Designing a minibinder against an iron ABC transporter ATP-binding protein

The target is an iron ABC transporter ATP-binding protein from Microbacteriaceae, or possibly one domain of it: MSQPIDASCGDLVSADDIYNYNPNFTLVEDAAPNPDTKPGQIAGMNGLTCQWVHNTSKDTVDIAVAKLSDDELTALKNLAITESTPVPTYGAPPIEGYFTVIDSQGEAQIFTGSYWIAARSTTFFEPGDVEELAEAVMQNLPA

The starting design is a helical minibinder of 63 residues: MVEELIKILSGMPEPEAKRTLMYMMGYVHLAYKKGEVSKEDFDELYKLLEYIFKEVEELIKKR

Co-folded model of the target and the binder:
């Protein structure tokens, strides 16, 4: 289970951050990502879970964060490196980033400090699509 | 030189080999962001590391 995270979705991804990504996305109350996805797995761990919905296309952006023990993070990193593609540009070592496409949705995982960040969207096609949103989350997470 | 690095990495367990290359690429990228290497040197070295990564991946699959 995730340790408590003292942040809201708006703290991690500001109105300006989501606007810069795409001005047509609106933050959803009570996000419920598909449990078969990495954001859904984090939701099941009682992590911080955020979702935005495109006003017309209904595309979604899911971003979820869990705060975990070193042992839990090590297991997840080893799984990610075998299941997905490392993305060295998501952050400097020892930050680890990963991206893959599953069911026509890009899914990124970032491991920074005690945090596991997962981002998934029908609008992510390649690792670079996530970069600015991921940067915002990493910069705004509490110590 | 490059060929010997590929052989060494492809003989390692998959997570260790991939993480080693990912960290090398991450440090090269960080050096570029800090202005410590030119764009030209960054592009050359990063492309070389990507090539090595692909070669190591293929050799690991054949094991």
């Amino acid at each position: 289970m995730s340790q408590p995270i003292d942040a809201s979705c708006g703290d991690l991804v500001s109105a300006d951050d989501i606007y810069n990504y795409n001005p047509n996305f609106t933050l959803v109350e009570d996000a419920a990502p598909n449990p078969d996805t990495k954001p859904g797995q984090i939701a099941g761990m009682n992590g911080l879970t955020c979702q935005w919905v495109h006003n017309t296309s209904k595309d979604t952006v899911d971003i979820a964060v869990a705060k975990l023990s070193d042992d839990e993070l090590t297991a997840l990193k080893n799984l990610a490196i075998t299941e997905s593609t490392p993305v060295p540009t998501y952050g400097a070592p020892p930050i680890e980033g990963y991206f893959t496409v599953i069911d026509s949705q890009g899914e990124a995982q970032i491991f920074t400090g005690s945090y596991w960040i997962a981002a998934r969207s029908t609008t992510f096609f390649e690792p670079g699509d996530v970069e600015e949103l991921a940067e915002a989350v990493m910069q705004n997470l509490p110590a | 030189m490059v060929e010997e690095l590929i052989k060494i990495l492809s003989g390692m367990p998959e997570p260790e080999a991939k993480r080693t290359l990912m960290y090398m690429m991450g440090y090269v990228h960080l050096a570029y962001k800090k202005g410590e290497v030119s764009k030209e040197d960054f592009d050359e070295l990063y492309k070389l590391l990507e090539y090595i990564f692909k070669e190591v991946e293929e050799l690991i699959k054949k094991r």

The site on the target combines helical residues (Lys77, Asn78, Ile81, Thr82), strand residues (Glu96, Gly97, Tyr98) and a proline-rich loop region (Pro86, Pro88, Thr89, Ala92, Pro93, Pro94). The binder faces it with its second and third helices. Every structure here, and every verdict on whether binding rises, falls or holds, comes from computation rather than measurement. Each design makes one change to the incumbent, the best binder so far, and is compared with it.

Q: Arg19, in the binder's second helix, forms a salt bridge with the target's Glu96, hydrogen-bonds to Asn78 and the Lys77 backbone, and rests against Ile81. What happens with glutamate in place of Arg19?

A: The design is predicted to bind far worse, and the model finds no reliable placement for it. With no new contacts to read, the reason is an inference: a negative charge probably suits the neighborhood of Glu96 poorly.

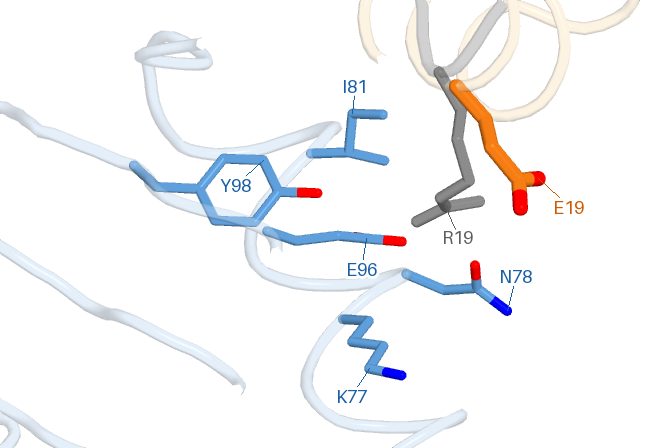
Glutamate in place of Arg19, laid onto the earlier design's pose near the target's Lys77, Asn78, Ile81 and Glu96, with the old side chain gray, the new one orange and target residues blue. In every panel, a dashed line is a polar contact in that particular model; the text counts only contacts that most of the models share.

Q: What about neutral glutamine in place of Arg19, the partner of the target's Glu96 and Asn78?

A: This also ranks far lower, again without a trustworthy pose. Glutamine brings no repelling charge, so the shared problem is probably the loss of arginine's positive charge and long reach.

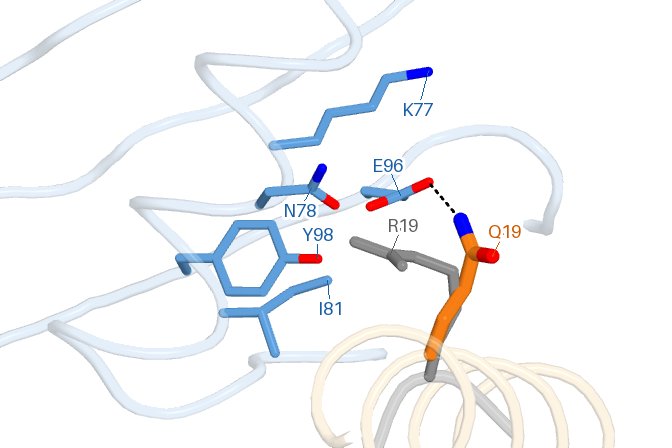
Glutamine in place of Arg19, near the target's Asn78, Ile81 and Glu96.

Q: Met25, also in the second helix, lies against the target's Pro88. How does phenylalanine in place of Met25 fare?

A: It underperforms badly in silico, and its position on the target is uncertain. Both side chains are nonpolar, but a rigid ring may not fit where a flexible methionine does.

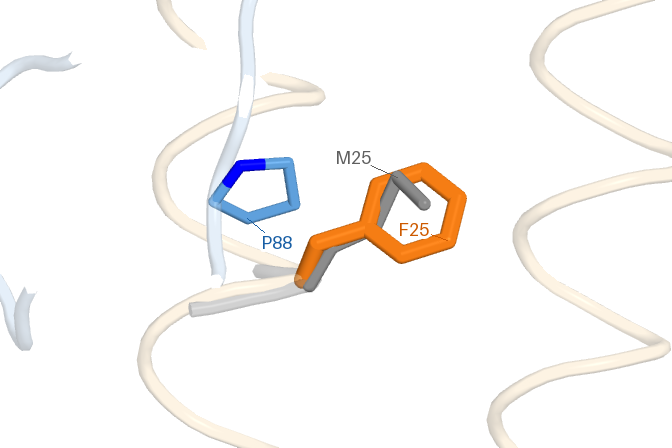
Phenylalanine in place of Met25, beside the target's Pro88.

Q: The binder's Met22 sits mid-interface, touching the target's Pro86, Pro88, Glu96 and Tyr98. What does serine in place of Met22 do?

A: The change is predicted to be harmful. Serine reaches only Pro86. A short, polar side chain presumably leaves bare the proline and tyrosine rings that methionine covers.

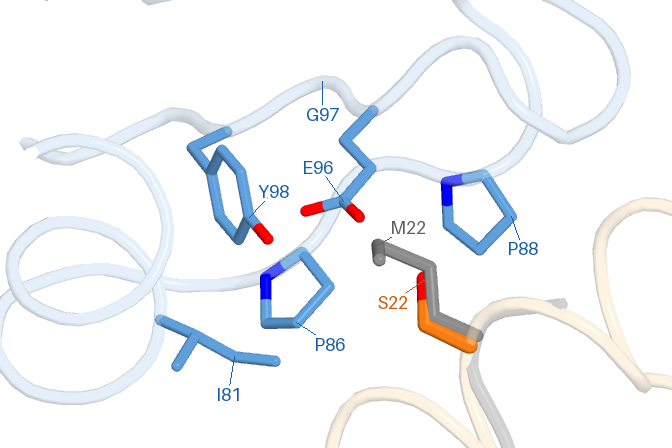
Serine in place of Met22, among the target's Pro86, Pro88, Glu96 and Tyr98.

Q: Farther along the second helix, Leu30 meets the target's Ala92. What follows from glutamate in place of Leu30?

A: The design ranks higher and becomes the incumbent, so Glu30 is carried forward. Glutamate touches Ala92 just as leucine does, and the contacts do not explain the gain. A charged side chain may simply be more comfortable at the edge of the interface, near water.

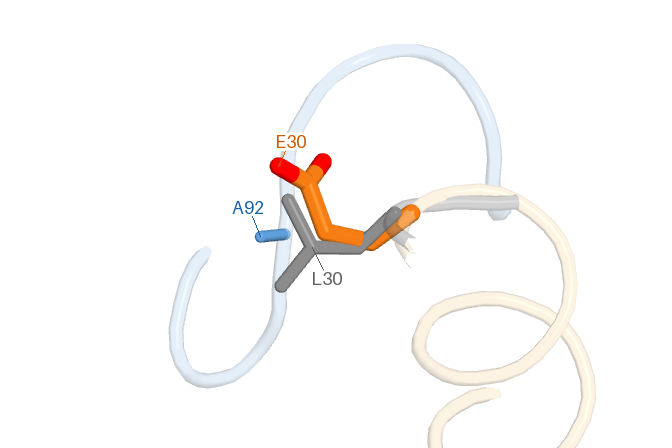
Glutamate in place of Leu30, beside the target's Ala92.

Q: The binder's Gly26 only grazes the target's Pro88 and Pro93. What happens with tyrosine in place of Gly26?

A: It is far inferior by the score. The new ring does contact Pro88, Ala92 and Pro93. However, the binder's Arg19 loses Ile81 and the Lys77 backbone, and its Tyr23 loses a hydrogen bond to the Pro94 backbone. The bulk probably wedges the helix away from its other partners.

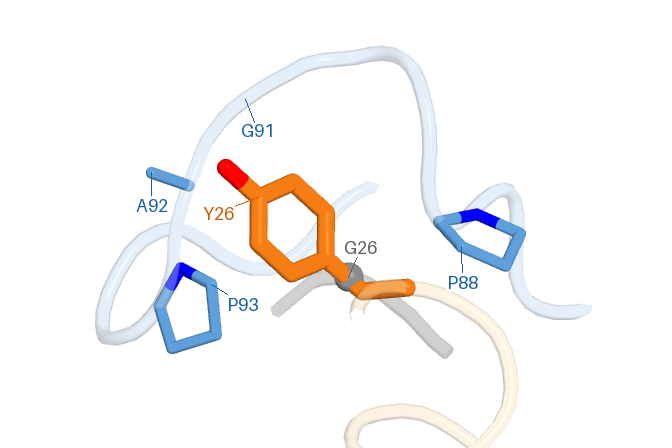
Tyrosine in place of Gly26, facing the target's Pro88, Ala92 and Pro93.

Q: Next door, the binder's Tyr27 rests on the target's Pro93. How does aspartate in place of Tyr27 compare?

A: It is predicted to bind worse. Aspartate hardly reaches Pro93. Aromatic rings pair well with proline, and a short, charged side chain likely offers too little nonpolar surface.

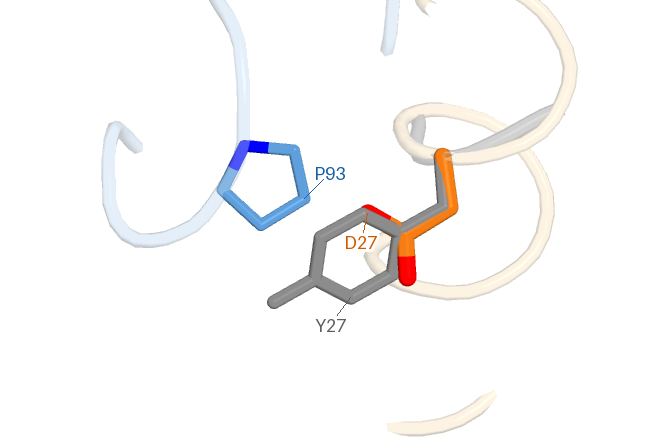
Aspartate in place of Tyr27, beside the target's Pro93.

Q: In the binder's third helix, Tyr46 brushes the target's Pro88 and Thr89. What does phenylalanine in place of Tyr46 do?

A: The change is predicted to be harmless, ranking about level, and the incumbent keeps its tyrosine. Phenylalanine settles against Pro88, which suggests that the hydroxyl is dispensable here.

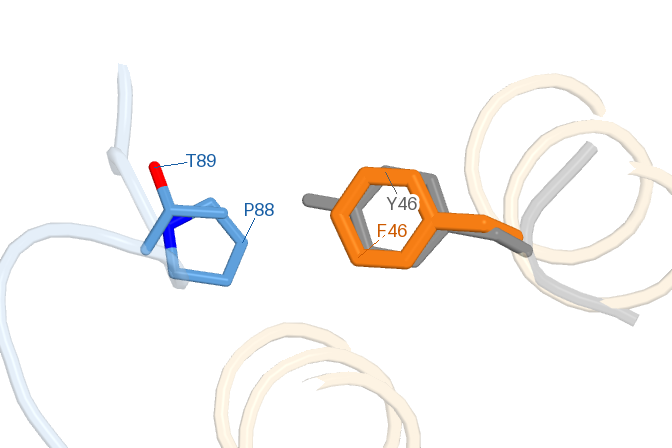
Phenylalanine in place of Tyr46, near the target's Pro88 and Thr89.

Q: Glu14, early in the binder's second helix, leans on the target's Thr82. What comes of methionine in place of Glu14?

A: The design ranks far lower. Methionine makes no lasting contact with the target, and the binder's Tyr23 loses both its packing and its hydrogen bond with Pro94. Such a distant loss hints that the helix sits differently.

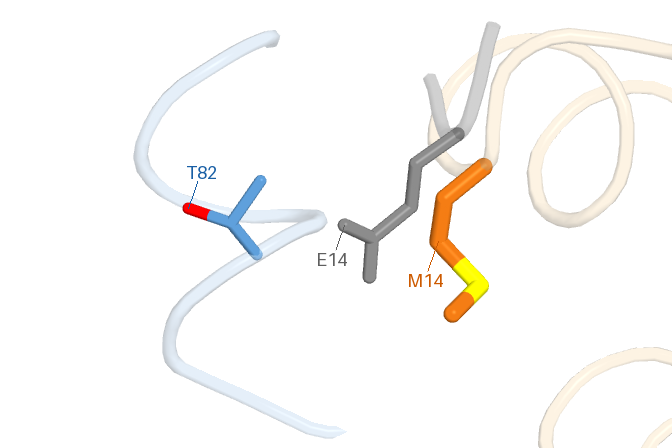
Methionine in place of Glu14, near the target's Thr82.

Q: How does histidine in place of Met22 fare against the target's Pro86, Pro88, Glu96 and Tyr98, which methionine covers?

A: It underperforms by a wide margin in silico. Histidine keeps those contacts and even adds a hydrogen bond to the Gly97 backbone. Elsewhere, though, the binder's Glu14 leaves Thr82, and Lys18 and Arg19 lose their hydrogen bonds to the backbones of Ile81 and Lys77. Arg19 now presses against Asn78 and the like-charged Lys77. The polar ring apparently fits only by disturbing its neighbors.

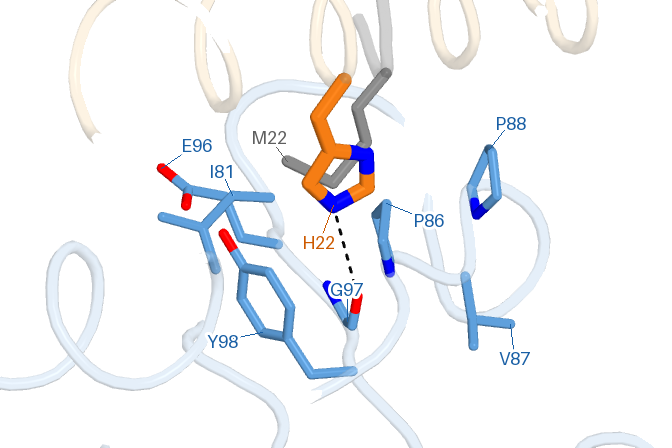
Histidine in place of Met22, among the target's Pro86, Pro88, Glu96, Gly97 and Tyr98.

Q: And what of asparagine in place of Met22, over the same patch of target prolines, Glu96 and Tyr98?

A: It is predicted to be very harmful. Asparagine touches only Pro86, and the binder's Glu14, Lys18 and Arg19 are disturbed as they are with histidine. Serine, histidine and asparagine are all polar and all lose ground, so this position probably needs methionine's pliable, nonpolar chain.

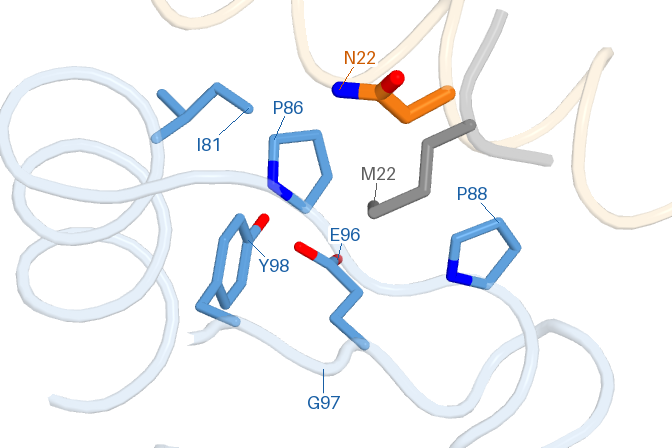
Asparagine in place of Met22, among the target's Pro86, Pro88, Glu96 and Tyr98.

Q: His29, in the binder's second helix, sits against the target's Thr89. What happens with glutamine in place of His29?

A: The design is far inferior by the score. Glutamine still touches Thr89, so the contacts leave the drop unexplained. The shape of the histidine ring may matter.

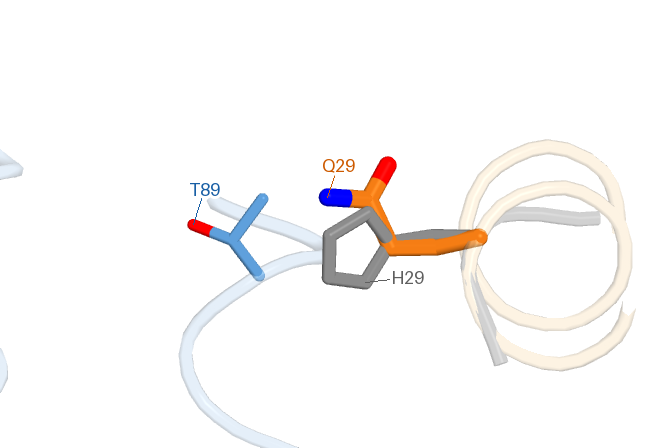
Glutamine in place of His29, beside the target's Thr89.

Q: Phe53, in the binder's third helix, lies on the target's Pro86. What does aspartate in place of Phe53 do?

A: It ranks lower. Aspartate has no stable contact with the target. The binder's Lys18 moves onto Pro86, while Glu14 loses Thr82. Removing the ring from the proline is the likely cost.

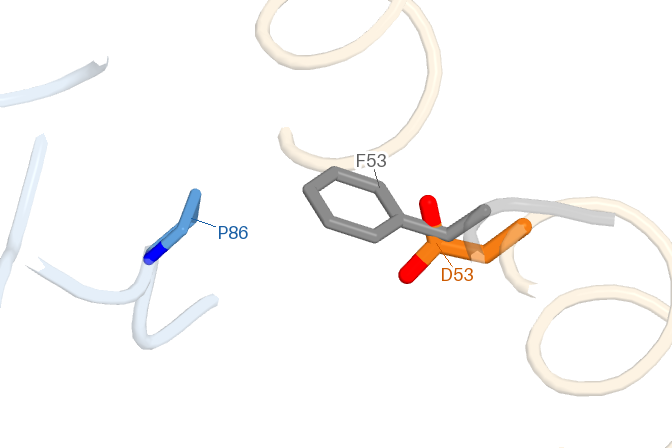
Aspartate in place of Phe53, near the target's Pro86.

Q: How does asparagine in place of Glu14, the binder residue that meets the target's Thr82, compare?

A: It is predicted to bind much worse. Like methionine, asparagine fails to hold contact with the target. Both remove a negative charge, which may help position this end of the helix, although the lost Thr82 contact seems a thin explanation for so large a drop.

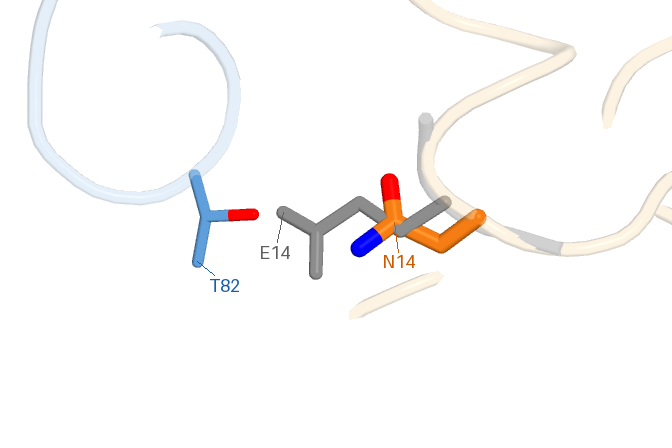
Asparagine in place of Glu14, near the target's Thr82.

Q: The binder's Pro15, near the start of the second helix, touches the target's Ile81. What follows from valine in place of Pro15?

A: The design outperforms the incumbent in silico and replaces it, carrying Val15 along with Glu30. Valine keeps Ile81 and also reaches Asn78. Its branched, nonpolar side chain plausibly fits well against the isoleucine.

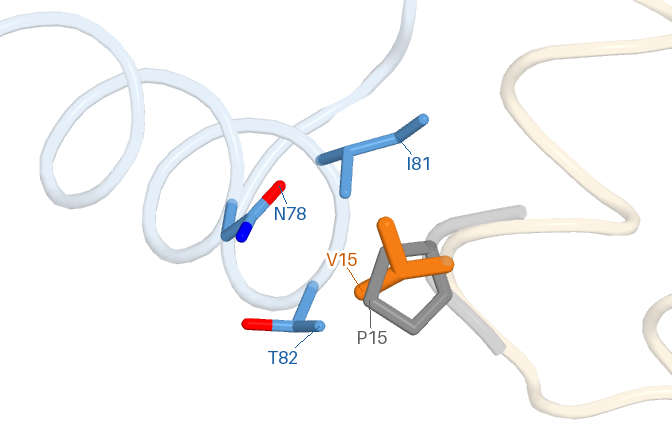
Valine in place of Pro15, beside the target's Asn78, Ile81 and Thr82.

Q: What happens with valine in place of Tyr46, which lightly touches the target's Pro88 and Thr89?

A: The change is predicted to be strongly harmful. Valine makes no persistent target contact. The binder's Phe53 also leaves Pro86, and Lys18 and Tyr23 lose their hydrogen bonds to the backbones of Ile81 and Pro94. Since phenylalanine is tolerated here, a large ring probably helps brace the interface.

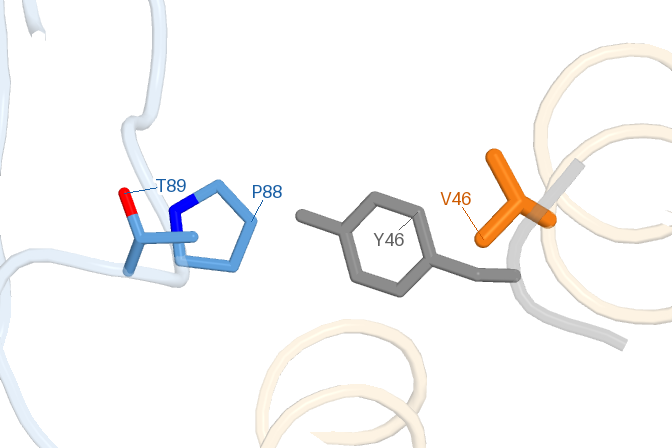
Valine in place of Tyr46, near the target's Pro88 and Thr89.

Q: How does isoleucine in place of Phe53, the binder's ring on the target's Pro86, fare?

A: It ranks far lower. Isoleucine, like aspartate, loses contact with the target, so being nonpolar is apparently not enough and the ring's reach seems to count. The contacts do not settle why isoleucine costs more than aspartate.

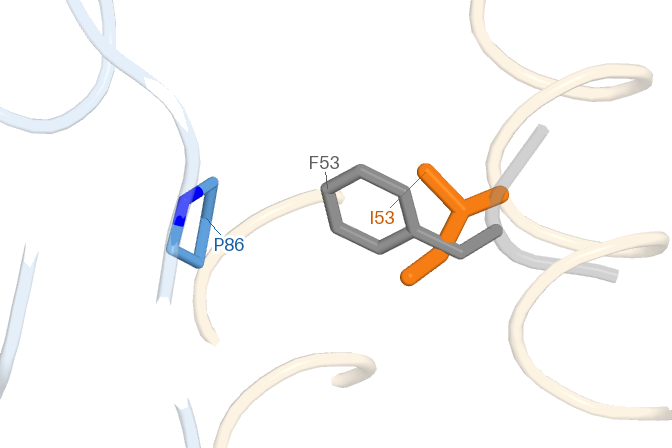
Isoleucine in place of Phe53, near the target's Pro86.

Q: Leu49, in the binder's third helix, has no consistent contact with the target. What does tyrosine in place of Leu49 do?

A: The design is superior by the score and becomes the incumbent. Tyr49 reaches the target's Pro88, and the binder's Tyr46 now sits firmly against it too. Val15 loses Asn78 and Arg19 loses its bond to the Lys77 backbone, but the aromatic cover around Pro88 seems to outweigh these losses.

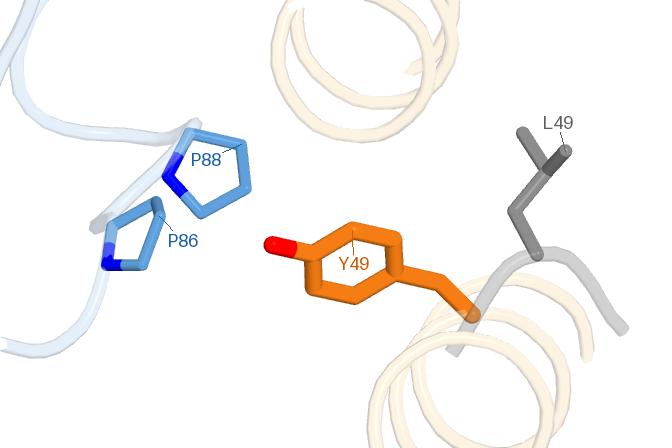
Tyrosine in place of Leu49, near the target's Pro86 and Pro88.

Q: The binder's Tyr49 now rests on the target's Pro88. What happens with phenylalanine in place of Tyr49?

A: It is predicted to bind worse, so tyrosine stays. Phenylalanine still touches Pro88, and the binder's Val15 regains Asn78. The hydroxyl appears to matter here, unlike at position 46, though no hydrogen bond to the target accounts for it.

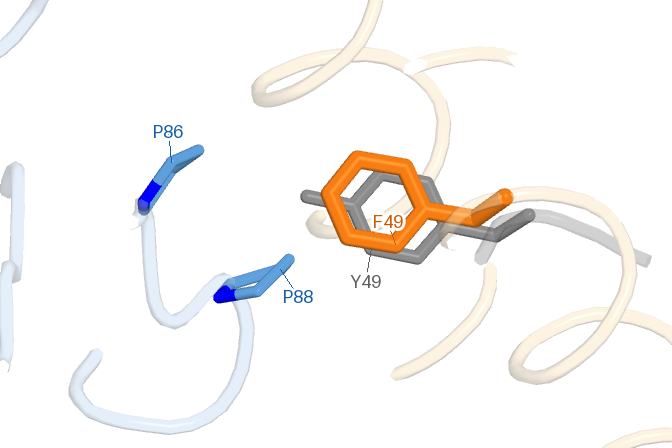
Phenylalanine in place of Tyr49, near the target's Pro86 and Pro88.

The best design overall combines valine in place of Pro15, glutamate in place of Leu30 and tyrosine in place of Leu49. It ranks far higher than the start, and its interface is predicted with confidence: MVEELIKILSGMPEVEAKRTLMYMMGYVHEAYKKGEVSKEDFDELYKLYEYIFKEVEELIKKR

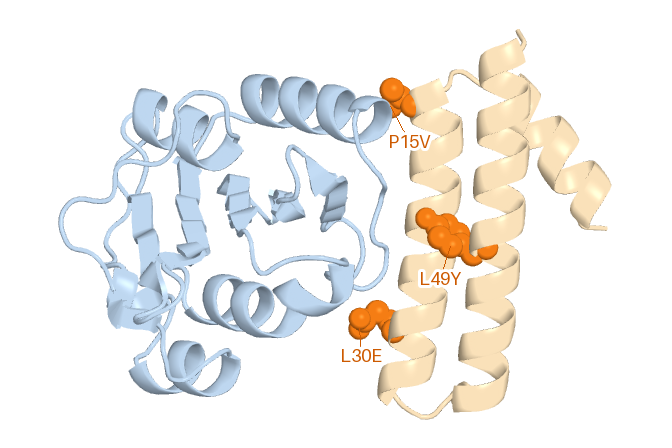
The final complex, with the target pale blue, the binder pale orange and the side chains that differ from the start as orange spheres.

What does this target want from a binder? The predictions favor nonpolar and aromatic cover for its prolines. On the binder, that means flexible methionines at 22 and 25, tyrosine at 27 for the target's Pro93, phenylalanine at 53 for Pro86, and rings at 46 and 49 around Pro88. Either tyrosine or phenylalanine serves at 46, while 49 prefers tyrosine.

They also favor arginine at binder position 19, paired with the target's Glu96, and valine at 15 against Ile81. The binder's Lys18 and Tyr23 supply hydrogen bonds to the backbones of the target's Ile81 and Pro94, respectively, though neither is changed here. Histidine at 29 and glutamate at 14 and 30 are preferred for less clear reasons, and neither glutamate is among the final design's steady contacts.

The predictions argue against removing the positive charge at 19, putting polar residues at 22, forcing rings into 25 or 26, and giving up the rings at 27, 46 or 53. A new contact alone is no guarantee, since it can come at the expense of others along the helix.